Designing a nanobody against a Nocardia DUF397 protein

A tyrosine stood out on one strand of the target, a DUF397 domain-containing protein from Nocardia, because all three binding loops (CDRs) of the starting nanobody met it. All structures and binding effects described here were computed, and none was measured.

Target sequence: MSTWFKSTFSGGEKTCVEVAHRSDAVLIRDSKYTGRDADQPIITVPPVDWPAFLSLAAAGDSGIVNDELSLTVYASGNAVIACGETSLAYNAEEWEAFAKGIAAGEFDRL

Starting nanobody: QLQLVESGGGLVQPGGSLRLSCEASGFTFDEYVDYWYRQAPGKQRELVAFILNEKGRNYADSVKGRFTISRDNAKNTVYLQMNSLRPEDTAIYYCVTDELDDDTVERYWGKGTPVTVSS

Predicted starting complex, target first:
Amino acid sequence: MSTWFKSTFSGGEKTCVEVAHRSDAVLIRDSKYTGRDADQPIITVPPVDWPAFLSLAAAGDSGIVNDELSLTVYASGNAVIACGETSLAYNAEEWEAFAKGIAAGEFDRL
Amino acid sequence: QLQLVESGGGLVQPGGSLRLSCEASGFTFDEYVDYWYRQAPGKQRELVAFILNEKGRNYADSVKGRFTISRDNAKNTVYLQMNSLRPEDTAIYYCVTDELDDDTVERYWGKGTPVTVSS
């Protein structure tokens, strides 16, 4: 059973990047989603690729992490995480809070 | 609704070159990312390259130094220049665009253009 969490730099009521650690994956979703839980788009990241993803995000860089996973950071500060047929978009405030959380070690995998 | 049409695929010998094109029409917004994906028979689809605007080029390790992605905004066309082609580059190549509306995104796929690298 995974517990979703967000950066402590996100205000309590602000929309954000949500992450859950599983034994065989790291899951990413968007707190803005308002539909049925079963239909919520979720990006799955292999644990071996998680440090590279965090490095890109912390640096504010765009790049390809693996065969399906990419991160694009726009000049506006908006970001898109793309994996296969799934894309998640975040505005500049959401992404900044996520990046600050990364820098603070909040999303590191044990 | 955004539509994407790929062209330029074909049969080429190892070491050869091809230039793929993807012409887009029907943009609603002016923020987007263009990608090339490929899928070989019996394999998982893989991301090859993407470009943000005309400058932010990113490549998979397997194609760095051999492939160049570019965009001509006046023509709404994305290109993939493929040099030093190898048999393992054989695949159907798909043009993909993520169109960004503030903090939401929609992904569009072309139908694909086949590339075969063989003697």
């Amino acid at each position: 059973m995974s517990t979703w969490f967000k950066s402590t730099f996100s205000g309590g009521e602000k929309t954000c990047v949500e992450v859950a650690h599983r034994s065989d994956a790291v899951l990413i979703r968007d707190s803005k989603y308002t539909g049925r839980d079963a239909d919520q788009p979720i990006i799955t990241v292999p644990p071996v690729d998680w440090p590279a993803f965090l490095s890109l995000a912390a640096a504010g860089d765009s790049g390809i992490v693996n065969d399906e996973l990419s991160l694009t950071v726009y000049a506006s500060g908006n970001a898109v995480i793309a994996c296969g047929e799934t894309s998640l978009a975040y505005n500049a405030e959401e992404w900044e809070a996520f990046a600050k959380g990364i820098a603070a070690g909040e999303f590191d995998r044990l | 609704q955004l539509q994407l049409v790929e062209s330029g695929g074909g049969l080429v010998q190892p070491g050869g070159s091809l230039r793929l094109s993807c012409e887009a029409s029907g943009f609603t917004f002016d923020e987007y990312v263009d990608y090339w994906y490929r899928q070989a028979p019996g394999k998982q689809r893989e991301l090859v390259a993407f470009i943000l605007n005309e400058k932010g080029r990113n490549y998979a390790d397997s194609v760095k130094g051999r492939f160049t992605i570019s965009r001509d905004n006046a023509k709404n066309t994305v290109y993939l220049q493929m040099n030093s082609l190898r048999p393992e580059d054989t695949a159907i190549y798909y043009c993909v665009t993520d169109e960004l509306d503030d903090d939401t995104v929609e992904r569009y796929w072309g139908k694909g253009t086949p590339v075969t690298v063989s003697s």

Numbering is sequential along each chain, with no antibody scheme. That tyrosine, target Tyr74, shared a strand with Thr72, in a site built largely of strands. Nanobody CDR2 also covered the target from Ser62 to Ile64, while CDR3 ran along target Ser87 to Ala89 and reached Lys32. The framework met target Asp67 and Glu85. Each round made substitutions in the parent, the best design so far, and was judged against it. All substitutions were in the nanobody.

Round 1. Leu100Val, Val105Ala and Arg107Tyr, all in CDR3, were predicted to be strongly deleterious. In the parent, Leu100 lay against target Tyr74, Val105 covered Ser87 to Ala89, and Arg107 contacted Glu85 and hydrogen-bonded to the Gly84 backbone. The variant could not be placed reliably, so its contacts were unknown. Shortening two nonpolar side chains while removing a positive charge beside a glutamate may have left the loop too little support.

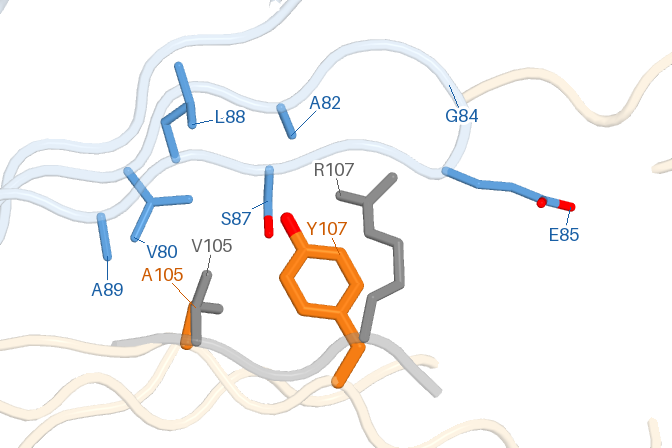
Arg107Tyr and Val105Ala near target Gly84, Glu85 and Ser87 to Ala89, with old side chains gray, new ones orange and target residues blue. Here and below, any dashes link polar atoms that lie close in one sampled model; the text follows the consensus of the predictions, so the two can differ.

Round 2. Glu31Asp in CDR1, with Asp103His and Val105Ala in CDR3, was predicted to impair binding. Asp31 still met target Tyr74. His103 only grazed target Lys32, whereas Asp103 had rested against Lys32 and Asn91, and Ala105 kept little of the valine's contact with the strand. Thinner packing could explain the result, but no substitution was isolated.

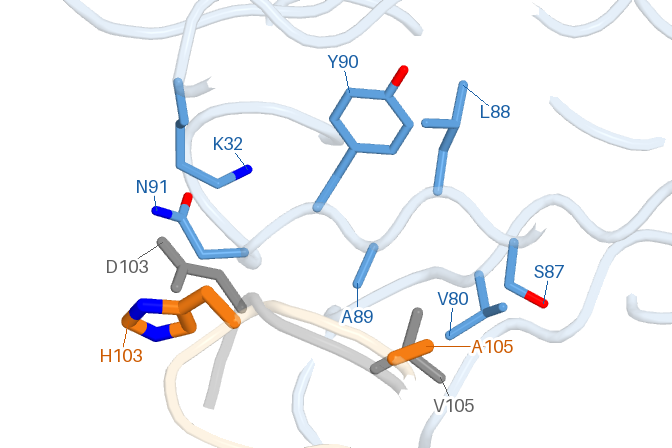
Asp103His and Val105Ala beside target Lys32 and Ser87 to Asn91.

Round 3. With Leu100Tyr, Asp103Lys and Arg107Gln, the modelled interaction got much weaker, and no dependable binding position emerged. Asp103 had sat near the like-charged target Glu94, so lysine might seem attractive, but target Lys32 was also close. Repulsion there, crowding at target Tyr74 and loss of the arginine's contacts were all possible causes.

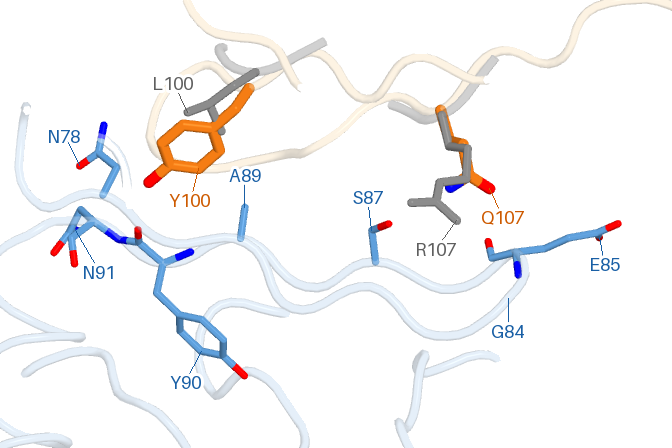
Leu100Tyr and Arg107Gln with target Asn78, Gly84, Glu85, Ser87 and Ala89.

Round 4. Tyr35Ser, Phe50Gln and Asp103Tyr, one in each CDR, were predicted to impair binding severely. Phe50 had spread over target Ser62, Gly63, Ile64 and Ser70, and Tyr35 had lightly touched Ser70, Thr72 and Ala82. The variant's placement was uncertain. Smaller polar side chains would plausibly cover this surface less well than the two rings, although Tyr103 may have contributed.

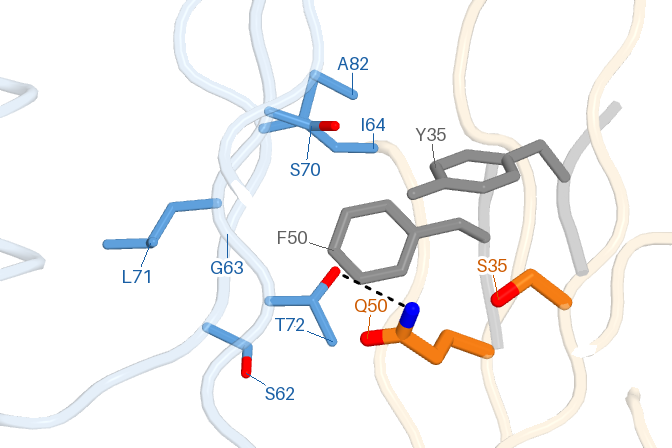
Phe50Gln and Tyr35Ser facing target Ser62 to Ile64, Ser70, Thr72 and Ala82.

Round 5. Val33Ile, alone in CDR1, was predicted to be beneficial, and the variant became the parent. Valine had contacted target Thr72 and Tyr74, while isoleucine contacted Thr72 and Val80. Its extra carbon probably improved the fit against this nonpolar spot. Elsewhere, nanobody Leu100 also reached Val80 and Asp103 gained a hydrogen bond to target Asn91, while Glu31 lost its contact with Tyr74 and Phe50 its contact with Ser62.

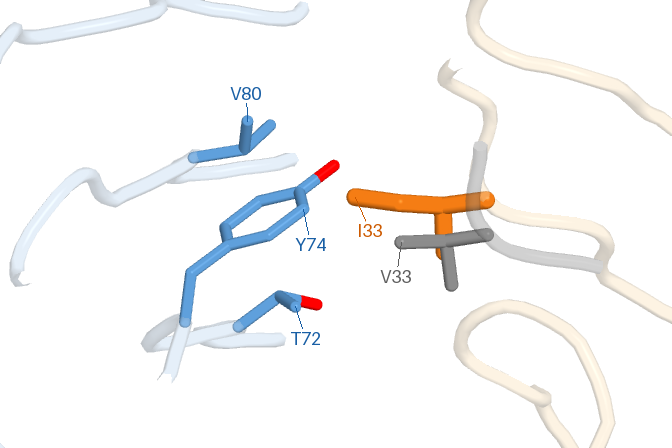
Val33Ile among target Thr72, Tyr74 and Val80.

Round 6. Ile33Phe, with Asn58His and Tyr59Met in CDR2, was predicted to be highly deleterious. Ile33 had fitted against target Thr72 and Val80, Asn58 had met Ser62, and Tyr59 had skimmed Ile64. No trustworthy complex was obtained. A rigid ring may have been too bulky at position 33, but the CDR2 changes could not be excluded.

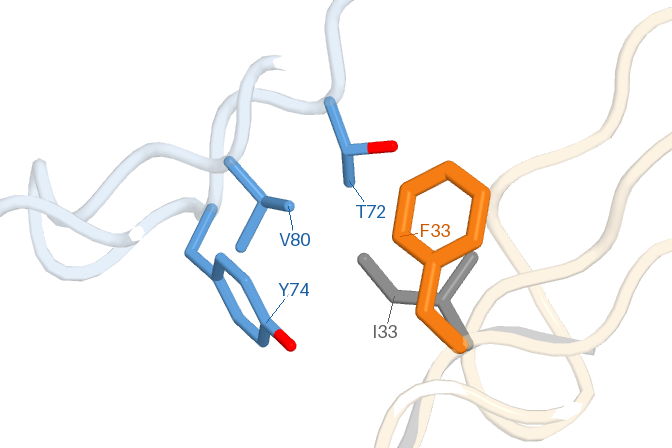
Ile33Phe, overlaid on the parent's pose, with target Thr72, Tyr74 and Val80.

Round 7. Leu52Lys in CDR2, Asp103Asn and Arg107Lys greatly weakened the modelled interaction and left its geometry unresolved. Leu52 had lain on target Thr72 and Tyr74, where burying a charge would probably be costly. Asp103 had hydrogen-bonded to target Lys32 and Asn91, and Arg107 to Gly84 and Ser87. Lysine kept the charge at 107 but lacked the branched guanidinium group that lets arginine bridge separate acceptors.

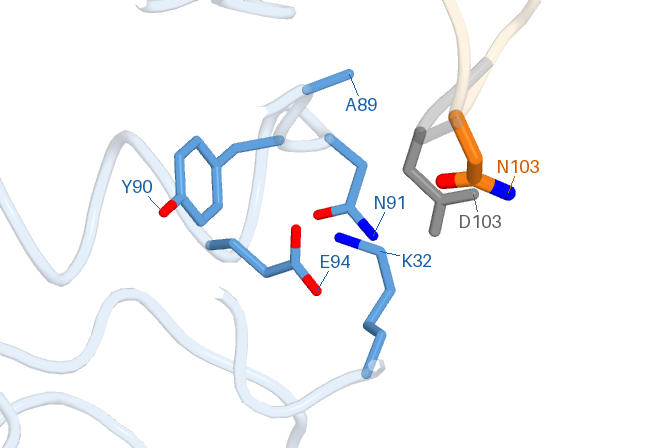
Asp103Asn near target Lys32, Tyr90, Asn91 and Glu94.

Round 8. Tyr32Glu in CDR1 and Thr104Tyr in CDR3 were predicted to improve binding, and both were carried forward. Position 32 went from brushing target Tyr74 to having no persistent contact, and position 104 only grazed Ala89 before and after. These contacts did not explain the gain. The effect may have been indirect, since nanobody Glu31 acquired a backbone hydrogen bond to Tyr74, although Leu100 lost its contact with target Val80.

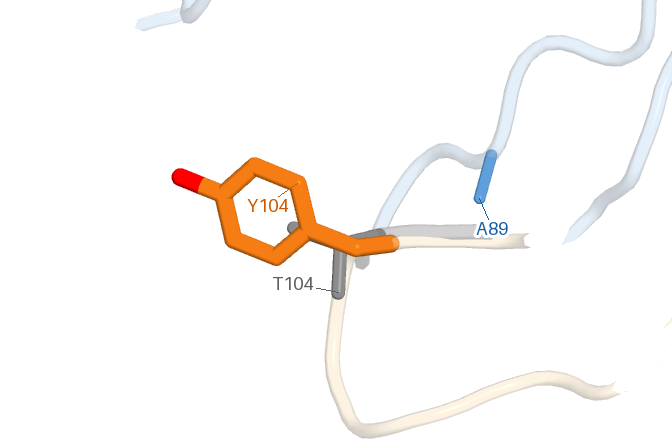
Thr104Tyr beside target Ala89.

Round 9. Gly56Val in CDR2 and Asp103Gly were predicted to be neutral, so the parent stayed. Val56 just reached target Ser62, where glycine had made no lasting contact. Gly103 exchanged the aspartate's packing against target Lys32 and Asn91 for faint contact with Lys32 and Ala89, and framework Trp109 lost a hydrogen bond to target Glu85. The side chain at 103 seemed dispensable, unless the valine offset its loss.

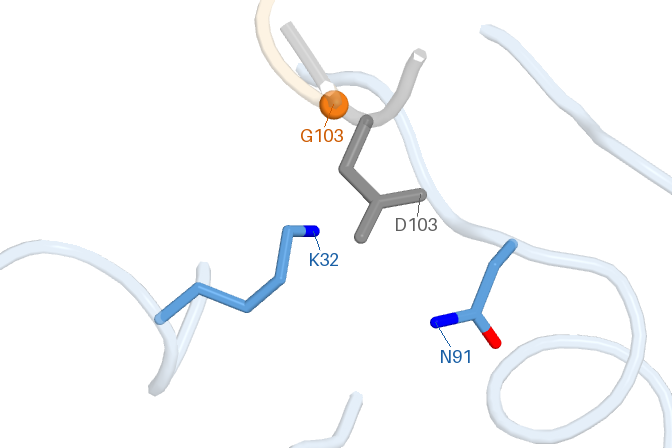
Asp103Gly with target Lys32 and Asn91.

Round 10. Asn58Gln left the modelled interaction about as strong as before and was not kept. Asparagine had only skimmed target Ser62, Gly63 and Ile64. The longer glutamine settled against them and hydrogen-bonded to the Ser62 backbone. The added contact brought no clear benefit, perhaps because an amide must give up bonds to water to form one at an interface.

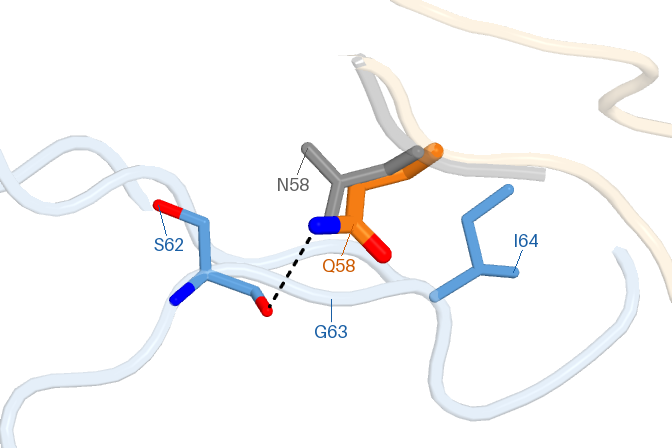
Asn58Gln alongside target Ser62, Gly63 and Ile64.

Round 11. Tyr35Phe, Tyr59Asp and Tyr104Ala were predicted to impair binding greatly, and the variant had no reliable placement. Tyr35 had rested on target Ala82, while Tyr59 and Tyr104 had made marginal contact with Ile64 and Ala89, respectively. Such modest contacts did not account for so large an effect. One or more of these tyrosines may have supported the nanobody's own shape.

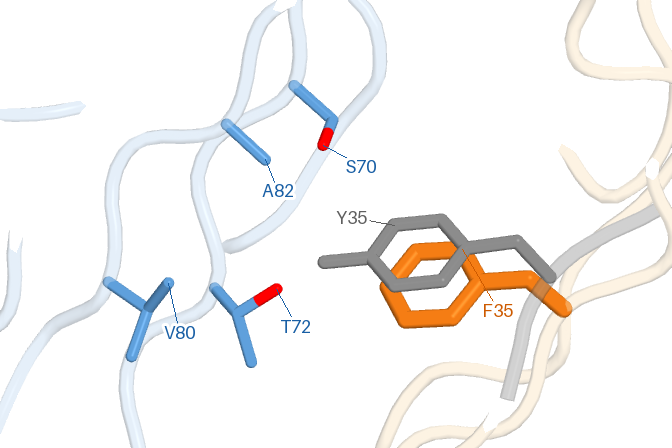
Tyr35Phe near target Ser70, Thr72, Val80 and Ala82.

Round 12. Ile33Val and Leu100Ile made the modelled interaction far weaker. In this parent Ile33 spanned target Thr72, Tyr74 and Val80, but valine held only Thr72. Ile100 kept Tyr74 and added Val80, yet the hydrogen bonds from nanobody Glu31 to Tyr74 and from Trp109 to Glu85 disappeared. Together with round 5, this pointed to the shorter side chain at 33, without clearing Ile100.

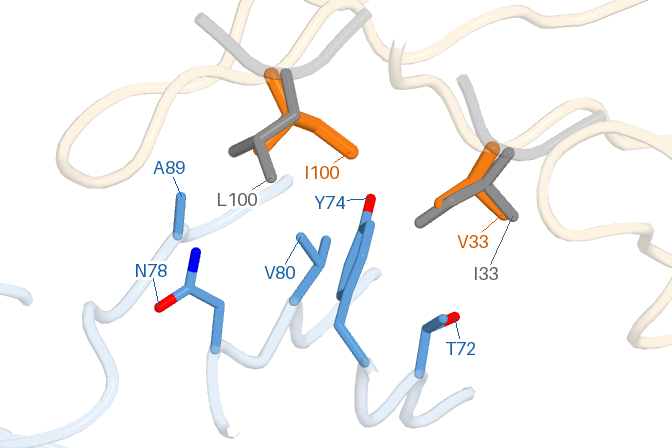
Leu100Ile and Ile33Val around target Thr72, Tyr74 and Val80.

Round 13. Gly56Val, Asn58Ala and Leu100Val were predicted to be beneficial, and all three entered the parent. Ala58 sat against target Gly63 and Ile64, which asparagine had only brushed, and Val100 added Val80 while retaining Tyr74. Val56 grazed target Ser62, and Trp109 lost its hydrogen bond to Glu85. Closer nonpolar packing was a plausible cause, though the credit could not be divided. Val100 had also appeared in round 1, a reminder that a poor combination can contain an acceptable substitution.

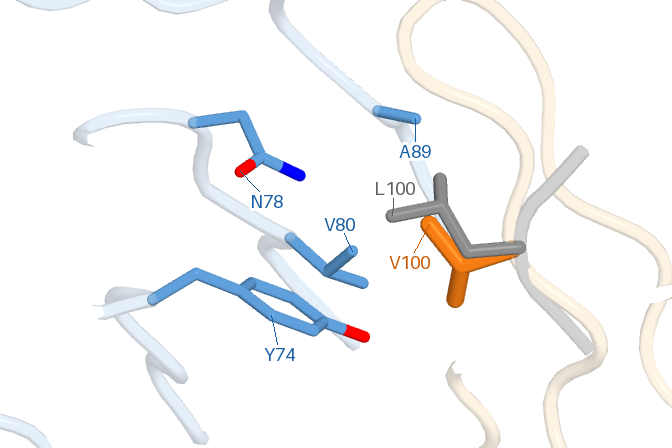
Leu100Val with target Tyr74, Asn78, Val80 and Ala89.

Round 14. Leu52Phe and Val56Ile, both in CDR2, were predicted to be deleterious. Phe52 met target Thr72 and Tyr74 as leucine had, and position 56 remained at the fringe of Ser62. However, nanobody Ile33 lost contact with Tyr74, suggesting that the added bulk disturbed the packing around that ring.

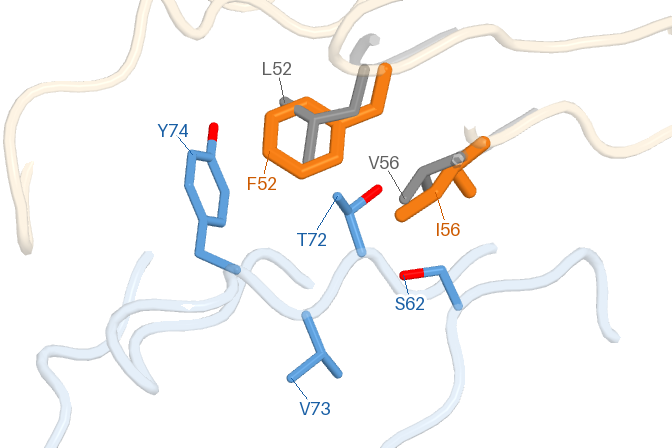
Leu52Phe and Val56Ile facing target Ser62 and Thr72 to Tyr74.

Round 15. With Glu31Asp, Ile33Val and Asp103Tyr, predicted binding fell sharply. Asp31 lost the backbone hydrogen bond to target Tyr74 and scarcely reached that residue, Val33 fell short of Val80, and nanobody Val100 also left Tyr74. Tyr103 stayed against target Lys32 without the hydrogen bond to Asn91. Loosening around Tyr74 and Val80 seemed the likeliest explanation.

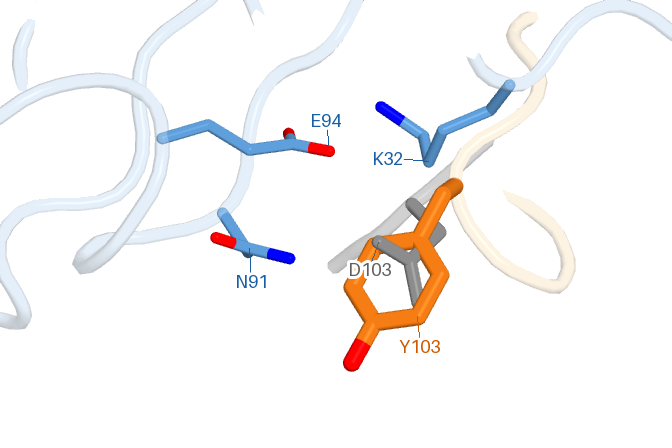
Asp103Tyr among target Lys32, Asn91 and Glu94.

Round 16. Leu52Ile on its own was predicted to impair binding. Isoleucine still contacted target Thr72 and Tyr74, but its neighbours suffered: nanobody Glu31 lost its backbone hydrogen bond to Tyr74, Ile33 lost contact with that residue, and Ala58 drew away from target Gly63. Since the two side chains are isomers, the cost probably came from shape, with branching nearer the backbone altering the fit.

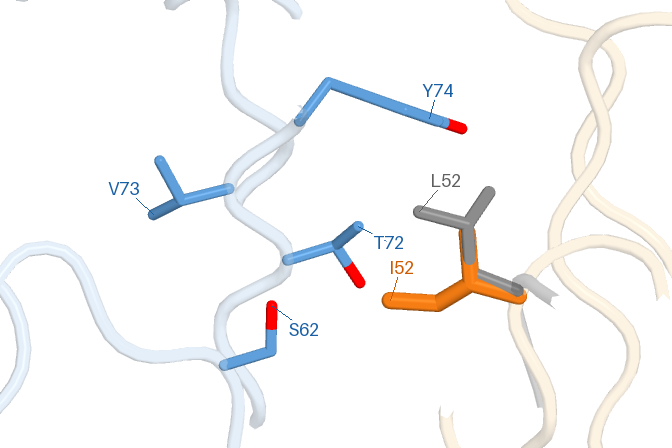
Leu52Ile beside target Ser62 and Thr72 to Tyr74.

Round 17. Asp103Gly, Val105Ala and Glu106Thr in CDR3 were predicted to be neutral and were not adopted. Gly103 made a backbone hydrogen bond to target Lys32, while the aspartate's bond to Asn91 and its proximity to Glu94 were gone. Ala105 only skimmed target Ser87 and Ala89, and position 106 had no stable contact in either form. Nanobody Tyr104 gained contact with Lys32 as Val100 lost Tyr74, so gains and losses may have cancelled. Tolerance of Ala105 here made it a less likely sole cause in rounds 1 and 2.

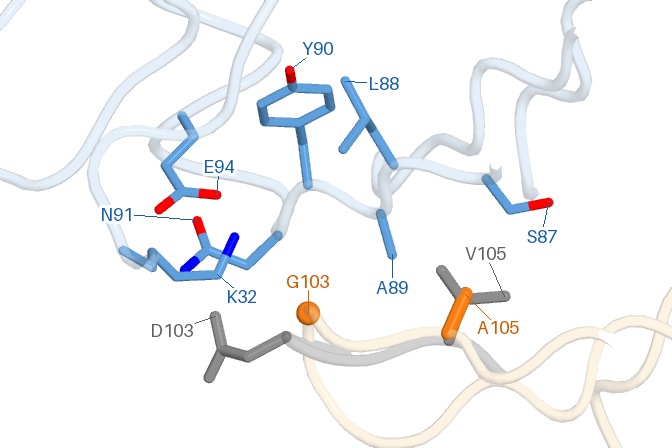
Asp103Gly and Val105Ala near target Lys32, Ser87 to Asn91 and Glu94.

Round 18. Ile33Leu, Val105Lys and Arg107Tyr were predicted to be severely deleterious, with no credible binding arrangement. The set reshaped the side chain that had spanned target Thr72, Tyr74 and Val80, put a charge where valine had covered Ser87 to Ala89, and removed the arginine that had bonded to Gly84 and Ser87. Any of these could have contributed.

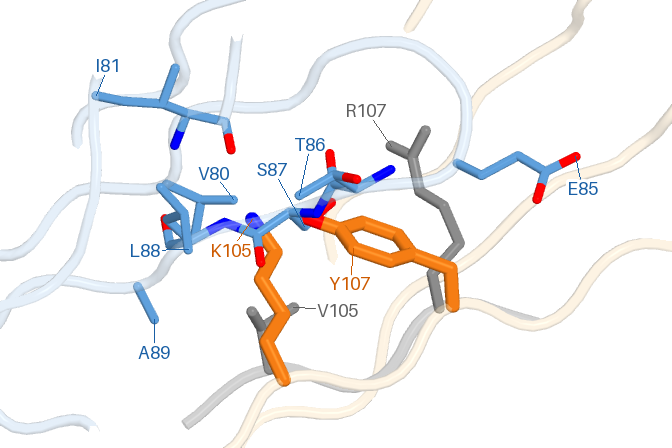
Arg107Tyr and Val105Lys, overlaid on the parent's pose, with target Val80 and Glu85 to Ala89.

The best design overall came from round 13. It carried Tyr32Glu, Val33Ile, Gly56Val, Asn58Ala, Leu100Val and Thr104Tyr, had a confidently modelled interface, and was predicted to bind far better than the starting nanobody.

Final nanobody: QLQLVESGGGLVQPGGSLRLSCEASGFTFDEEIDYWYRQAPGKQRELVAFILNEKVRAYADSVKGRFTISRDNAKNTVYLQMNSLRPEDTAIYYCVTDEVDDDYVERYWGKGTPVTVSS

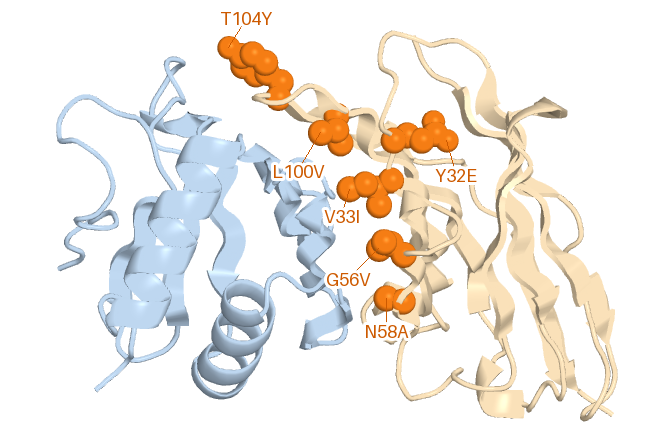
The whole final complex, with the target pale blue, the nanobody pale orange and side chains that differ from the start as orange spheres.

The predictions favored closely fitted aliphatic side chains around target Thr72, Tyr74 and Val80. Single substitutions gave the clearest evidence, preferring isoleucine to valine at nanobody position 33 and leucine to isoleucine at 52. Val100 and a backbone hydrogen bond from Glu31 completed this cluster. Over target Gly63 and Ile64, the best design used aromatic Phe50 and small Ala58, whereas an extra hydrogen bond from glutamine at 58 had brought no predicted gain.

Near target Glu85, the favored designs kept positive charge, with framework Arg45 forming a salt bridge and Arg107 bonding to target Gly84 and Ser87. Nanobody Leu47, Asp98 and Trp109 also lined the interface but, like Arg45, were never varied. Positions 103 and 105 were more forgiving, accepting glycine and alanine in a neutral combination.

The predictions argued against shortening Ile33 or reshaping Leu52. They also counselled against replacing Arg107, Tyr35, Phe50 or Tyr59: every such variant lost a reliable modelled pose, although each carried other substitutions too.